# Mutating an antibody Fv against a phasin family protein

The target is a phasin family protein from *Desulfofervidus auxilii*: MKTVELWSRIKETFYKATEAIVEKTQKVAEKAKESTEKTKYKVEVKKLELNIAKKFAELGNKVYELHLKKGEENPLNQEEVKQILEEITNLDRELAQTQAVLEKKIEEEKKAMEQPAS

The starting Fv, with each chain numbered sequentially: VH: EVQLQQSGVELVRAGSSVKMSCKASGYTFDADTINWVKQRPGQGLEWIGYNYPSLDVTTYNEKFKGKTTLTVDKSSNTAYMQLRSLTSEDSAVYFCARQLANPGTEKKIYWGQGTTLTVSS VL: DIQMTQIPSSLSASLGDRVSISCRASQDISIYLNWYQQKPDGTIKLLIYFTEVLASGVPSRFSGSGSGTDYSLTISNLEQEDIATYFCQQSYSKYWTFGGGTKLEIK

In silico complex, binder last:
């Protein structure tokens, strides 16, 4: 199997996994009567985690192609690799910020349940 | 505290080039992007592009390719934007905006005060 | 290319009023919608990120909501300092795009 064909199948697997995880997360939240806002951030965290995993796979595929198949000694200096690294770095930043918002909403919900008098 | 200081007012002739600056203080570039935004008088905001200094990456809005060059001098914490072949359409206020990667978990975007460019015939 | 359509383009209201500004994206941008305030002196600051999260130091009379392609900014109990132009901006993509802006005037 050519590297390009394998990578296309891997990408499709990530798209399908993302869709399934989003649906499952929403269904679990509905059963738990979770707030719409908290569910929104849970879904986004899962999407970011999967997209980061997809980008790491894309990075590995590009480095393999450049270094092992084309003999490139410095694949990290190639523009294609730099752009994938940029995407990973941006996604990692967004994941951390999204997780922080989710954690804040979980804590706010927990405090509201502990103080029913108001 | 993070501050972005942009270079002062520019009055230049059509057909020439100009290079304006955006100096950051109180923080380093390593995890930041430096964005540039154009605002014509009485109009909205138009993204020009950014530098990602830690990765040595520059990204342009397609509309501004060929018109602009975005560079960074890491040693002075200063970003530059050069506009070439100036016309009256380039008369605008130009902002730099720094998106910080890690000021805790909050998203923080700091804006410079803007540089006013006036292009005369 | 993600296009942002912002309405109204201008707005006049009284102190103490409640106003809303609409922003529509040409595609799903999830939570990645920011709001900016530009004061009359030209200075710009971030008001809201992730559609609804107030930036540090922003008064609670500002609120954001929306999902998918439709988003709004609401300002309650308008104050004199709220005279400004407001812009939405998508950060779903590294290629930022902005709404056309809403100029708010207070009588």
């Amino acid at each position: 199997m050519k590297t390009v064909e394998l990578w296309s199948r891997i990408k499709e697997t990530f798209y399908k996994a993302t869709e399934a995880i989003v649906e499952k997360t929403q269904k679990v939240a509905e059963k738990a009567k979770e707030s719409t806002e908290k569910t929104k951030y849970k879904v986004e965290v899962k999407k970011l985690e999967l997209n980061i995993a997809k980008k790491f796979a894309e990075l590995g595929n590009k480095v393999y192609e450049l270094h092992l198949k084309k003999g490139e000694e410095n694949p990290l200096n190639q523009e294609e690799v730099k752009q994938i690294l940029e995407e990973i770095t941006n996604l990692d930043r967004e994941l951390a910020q999204t997780q922080a918002v989710l954690e804040k909403k979980i804590e706010e919900e927990k405090k509201a349940m502990e103080q029913p008098a108001s | 505290e993070v501050q972005l200081q942009q270079s002062g007012v520019e009055l230049v002739r059509a057909g020439s080039s100009v290079k304006m600056s955006c100096k950051a203080s109180g923080y380093t570039f390593d995890a930041d992007t430096i964005n540039w935004v154009k605002q014509r008088p009485g109009q909205g905001l138009e993204w020009i592009g950014y530098n990602y200094p830690s990765l040595d990456v520059t990204t342009y809005n397609e509309k501004f390719k060929g018109k602009t060059t975005l560079t960074v001098d890491k040693s002075s914490n200063t970003a530059y934007m050069q506009l070439r072949s100036l016309t009256s359409e380039d008369s605008a206020v130009y902002f730099c905006a720094r998106q910080l990667a890690n000021p805790g978990t909050e998203k923080k975007i700091y804006w410079g005060q803007g540089t006013t460019l006036t292009v005369s015939s | 290319d993600i296009q942002m359509t912002q309405i109204p383009s201008s707005l006049s209201a009284s102190l103490g009023d409640r106003v809303s500004i609409s922003c529509r994206a040409s595609q799903d941008i999830s939570i990645y919608l920011n709001w900016y305030q530009q004061k009359p002196d030209g200075t710009i600051k971030l008001l809201i990120y992730f559609t609804e999260v107030l930036a540090s130091g922003v008064p609670s009379r500002f609120s954001g909501s929306g999902s998918g392609t439709d988003y709004s900014l609401t300002i309650s109990n308008l104050e004199q300092e709220d005279i400004a132009t407001y812009f939405c901006q998508q950060s779903y993509s590294k290629y930022w795009t902005f709404g056309g802006g809403t100029k708010l005037e207070i009588k």

None of these binders has been made or tested, so all structures and outcomes are computed predictions.

## Heavy L55Y

Heavy L55, in CDR-H2, rests against target L85 and E86. Is tyrosine here favourable for binding?

Prediction: Yes, favourable, and this becomes the baseline. Tyrosine keeps both contacts and also packs against and hydrogen-bonds to target T89. Its longer reach probably outweighs the loss of heavy D56's salt bridge to target K82.

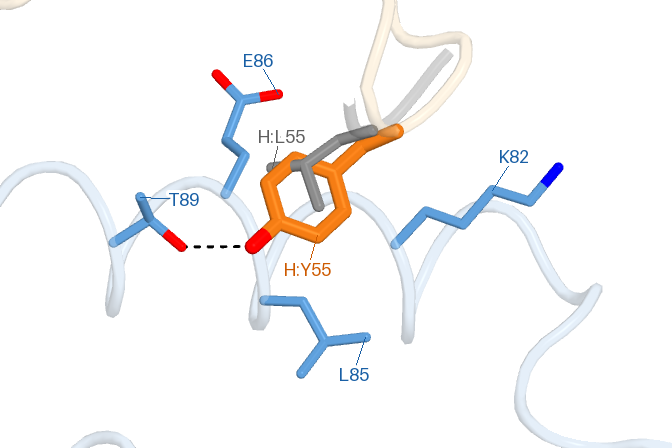
Heavy L55Y, old side chain gray and new orange, with target K82, L85, E86 and T89 in blue. Here and below, any dashes link polar atoms that lie close in one sampled model; a bond that most other predictions lack is treated as absent in the text.

## Heavy Y50H and Y55R

In CDR-H2, heavy Y50 hydrogen-bonds to target E86, while heavy Y55 covers target L85, E86 and T89. Where does a candidate with histidine and arginine rank?

Prediction: Far below the baseline, with no reliable pose. Positive charge looks attractive near a glutamate, but may not replace the tyrosines' packing.

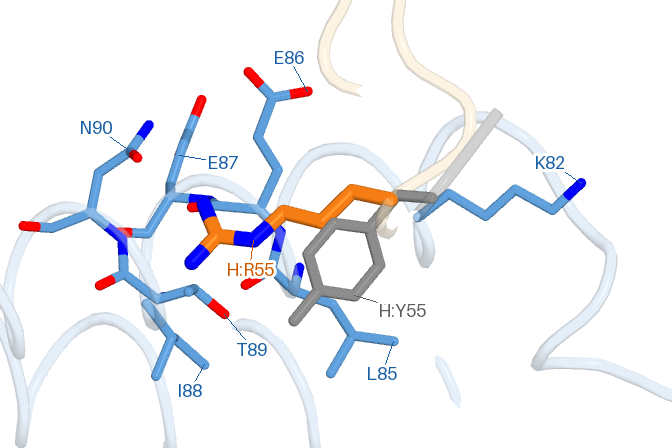
Heavy Y55R, overlaid on the baseline pose, near target L85, E86 and T89.

## Light F50E and E52W

In CDR-L2, light F50 lies against target Q97, T98 and V101. Light E52 bonds with target Y41 and K105, close to the like-charged target E37. Do these mutations make a stronger binder or a weaker one?

Prediction: A much weaker one is expected, with no dependable placement. Partly burying a charge and removing a salt bridge could both contribute.

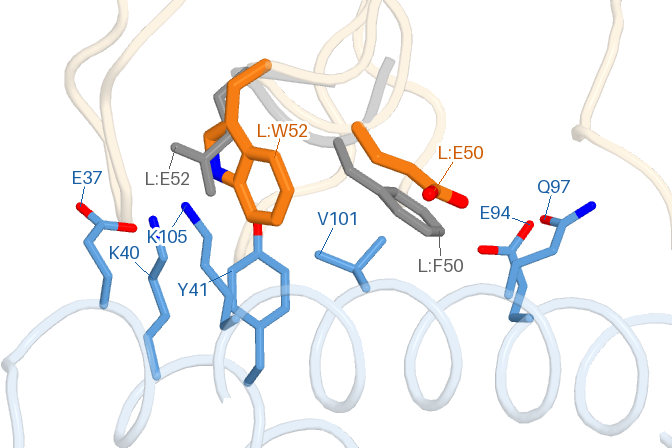
Light F50E and E52W, overlaid on the baseline pose, near target Y41, V101 and K105.

## Heavy Y50P and Y52A

Heavy Y50 and Y52 hydrogen-bond to target E86 and N90 respectively. Do proline and alanine help binding?

Prediction: No, they are unfavourable, and the modelled pose is uncertain. Both rings and their hydroxyls disappear, and proline may distort the backbone.

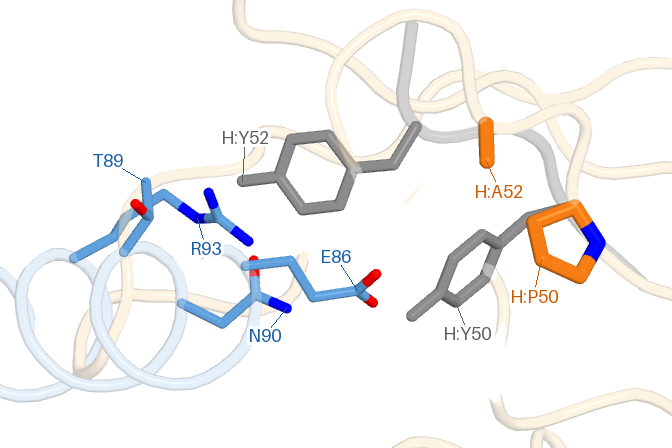
Heavy Y50P and Y52A, overlaid on the baseline pose, near target E86 and N90.

## Heavy A31Y and light I31W

Heavy A31, in CDR-H1, only grazes target T89 and R93. Light I31, in CDR-L1, nestles against target K40, Y41 and E44. How do two larger rings rank?

Prediction: Far below the baseline. No convincing complex emerges; crowding at either site is one possible cause.

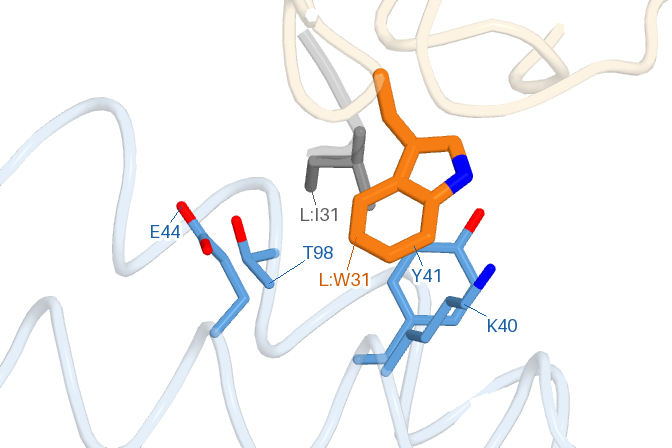
Light I31W with target K40, Y41, E44 and T98.

## Heavy Y55D and K107R

Heavy Y55 touches target L85, E86 and T89, while heavy K107, in CDR-H3, bonds with target E94 and Q97. Is this candidate stronger or weaker?

Prediction: Much weaker in the model, without a settled pose. Arginine preserves the charge, so suspicion falls on aspartate beside target E86, although neither mutation is tried alone.

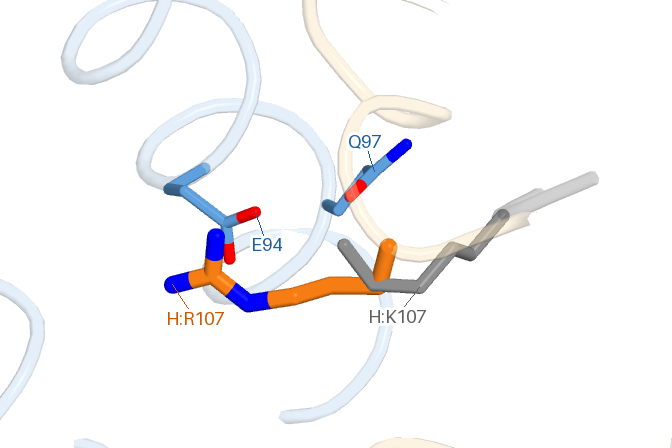
Heavy K107R, overlaid on the baseline pose, near target E94 and Q97.

## Heavy N102H and light V53I

Heavy N102, in CDR-H3, has no consistent target partner, and light V53, in CDR-L2, touches target V101. Are these modest mutations favourable?

Prediction: No, strongly unfavourable. The Fv cannot be placed with confidence, and the earlier contacts do not explain so large a drop.

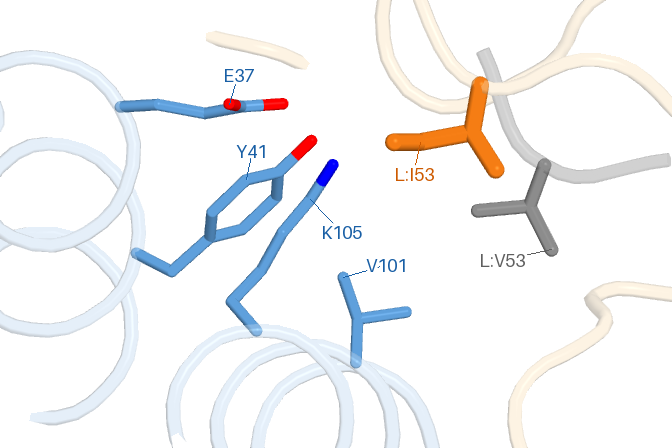
Light V53I with target Y41, V101 and K105.

## Light F50H and E52Y

Light F50 covers target Q97, T98 and V101, and light E52 pairs with target K105. Where do histidine and tyrosine place this candidate?

Prediction: Far below the baseline, with its position unresolved. A smaller, polar ring may suit the patch poorly, and tyrosine cannot form the salt bridge.

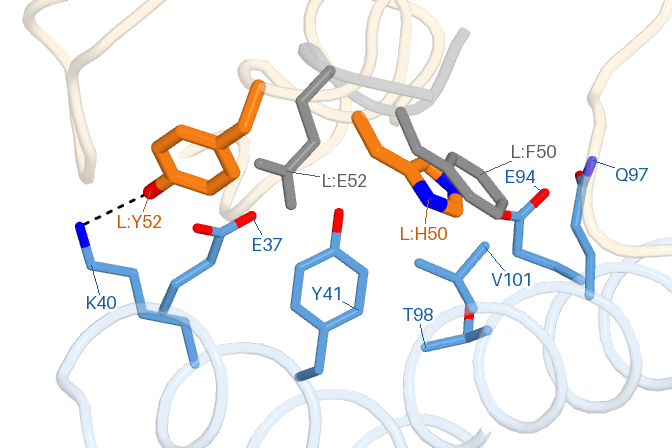
Light F50H and E52Y with target E37, Y41, Q97 and V101.

## Light S30L and F50N

Light S30, in CDR-L1, hydrogen-bonds to target E44, while light F50 lies on the patch around target V101. Do leucine and asparagine strengthen or weaken binding?

Prediction: They are expected to weaken it greatly, and no trustworthy pose results. Losing the hydroxyl, the aromatic surface or both may be responsible.

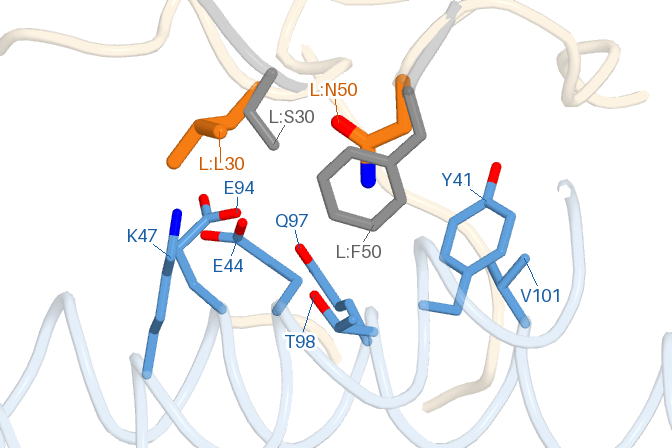
Light S30L and F50N, overlaid on the baseline pose, near target E44, Q97 and V101.

## Heavy Y52L and Q99Y

Heavy Y52 contacts target E86 and N90, whereas heavy Q99, in CDR-H3, scarcely reaches target R93. Is this pair of mutations favourable?

Prediction: Yes, highly favourable, and both join the baseline. Heavy L52 fits against target E86 and T89. Heavy Y99 lies along target R93 and E94, hydrogen-bonding to the glutamate.

Heavy A31, Y50 and T59 gain hydrogen bonds to target R93, N90 and E86 respectively, while heavy Y55 retains only target L85. The heavy chain seems to settle better against the helix, though neither mutation can take sole credit.

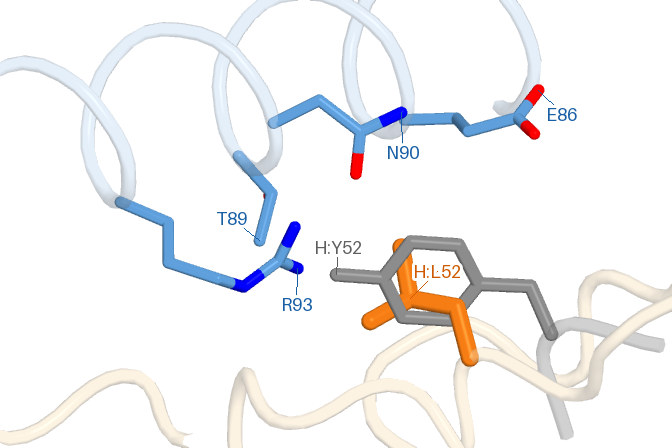
Heavy Y52L with target E86, T89, N90 and R93.

## Light Y32K

Light Y32, in CDR-L1, touches target E44 and E94 and hydrogen-bonds to the former. How does lysine rank between these acids?

Prediction: Below the baseline. Lysine forms a salt bridge with target E44, but heavy Y99 and K108 lose their bonds to target E94, as does heavy N102 to target Q97. The ring probably supports this neighbouring network.

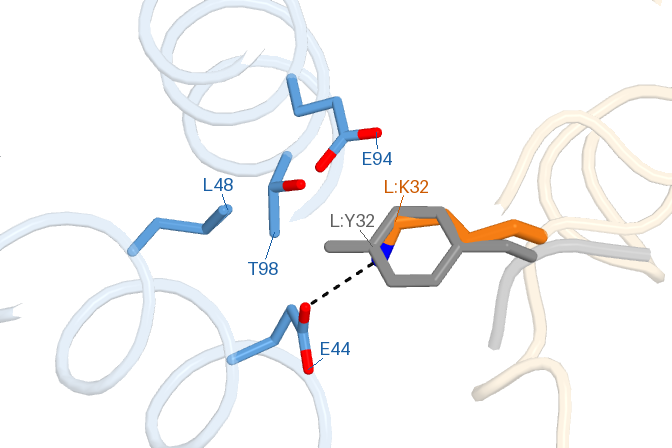
Light Y32K with target E44, L48, E94 and T98.

## Heavy Y50S and light E52H

Heavy Y50 now hydrogen-bonds to target E86 and N90, and light E52 still bonds with target Y41 and K105. Is this candidate stronger or weaker?

Prediction: Far weaker as computed, with no clear binding arrangement. Serine is probably too short to make the tyrosine's bonds, and histidine lacks the negative charge.

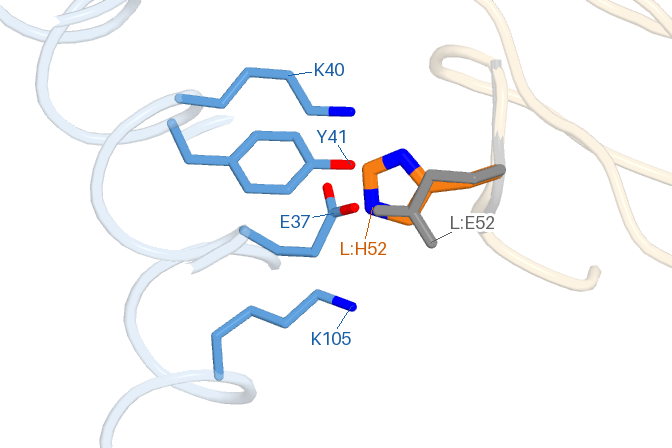
Light E52H, overlaid on the baseline pose, near target E37, Y41 and K105.

## Heavy F29S and Y55F

Heavy F29, in CDR-H1, makes no lasting target contact, and heavy Y55 touches only target L85. Do serine and phenylalanine favour binding?

Prediction: Yes, and both enter the baseline. Heavy F55 keeps the leucine contact, suggesting the hydroxyl is now dispensable, while heavy S29 remains without a partner. Heavy A101 gains packing with target R93, and heavy P103 with target Q97 and A100, though heavy N102 loses its hydrogen bond. The mutated residues' own contacts do not explain the gain.

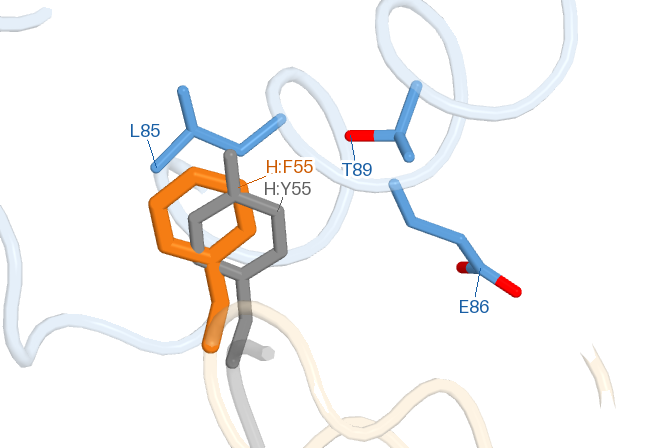
Heavy Y55F with target L85, E86 and T89.

## Heavy F55L and light K94N

Heavy F55 meets target L85, and light K94, in CDR-L3, forms a salt bridge with target E86. Where does this candidate rank?

Prediction: Below the baseline. Leucine touches target L85 and E86, asparagine touches target N90, and heavy Y99 loses its packing against target E94. The missing salt bridge is a plausible cause, as is the missing ring.

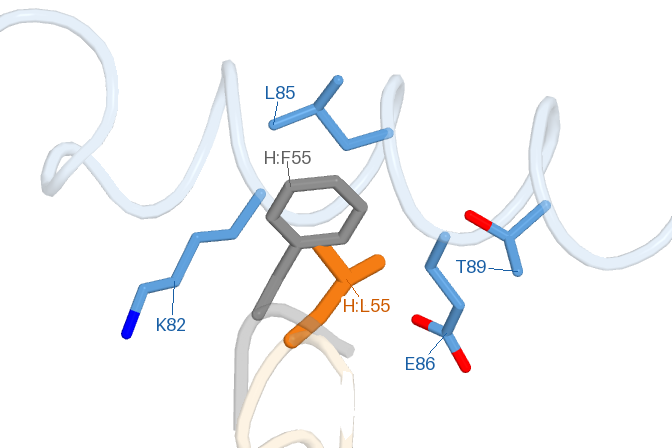
Heavy F55L with target K82, L85, E86 and T89.

## What this target wants

The best design, predicted to bind far better than the start, carries heavy F29S, Y52L, L55F and Q99Y: VH: EVQLQQSGVELVRAGSSVKMSCKASGYTSDADTINWVKQRPGQGLEWIGYNLPSFDVTTYNEKFKGKTTLTVDKSSNTAYMQLRSLTSEDSAVYFCARYLANPGTEKKIYWGQGTTLTVSS VL: DIQMTQIPSSLSASLGDRVSISCRASQDISIYLNWYQQKPDGTIKLLIYFTEVLASGVPSRFSGSGSGTDYSLTISNLEQEDIATYFCQQSYSKYWTFGGGTKLEIK

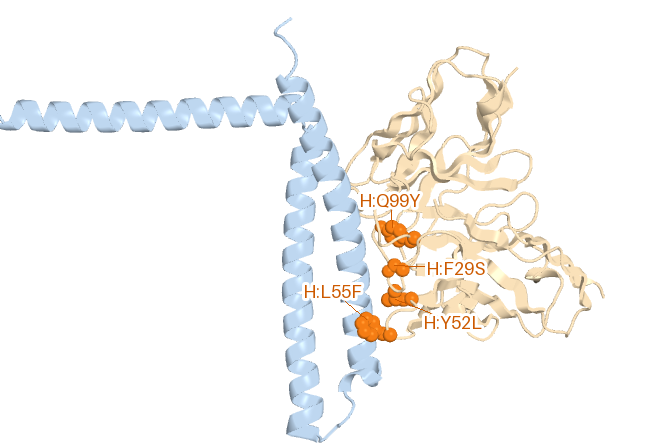
The final complex, target pale blue and binder pale orange, with mutated side chains as orange spheres.

On the heavy chain, the predictions favour an aromatic ring at 55 against target L85, and leucine at 52 together with tyrosine at 99 along target E86 to E94. They also favour keeping heavy Y50 and the positive light K94 as partners for target E86.

On the light chain, they favour keeping S30 and Y32 to hydrogen-bond with target E44, the nonpolar light I31 and F50 around target Y41 and V101, and the acidic light E52 beside target K105. Most of this evidence comes from paired mutations, so individual preferences remain inferences.

Above all, the predictions discourage trading interface rings for charged or small polar side chains, even where a new salt bridge is on offer.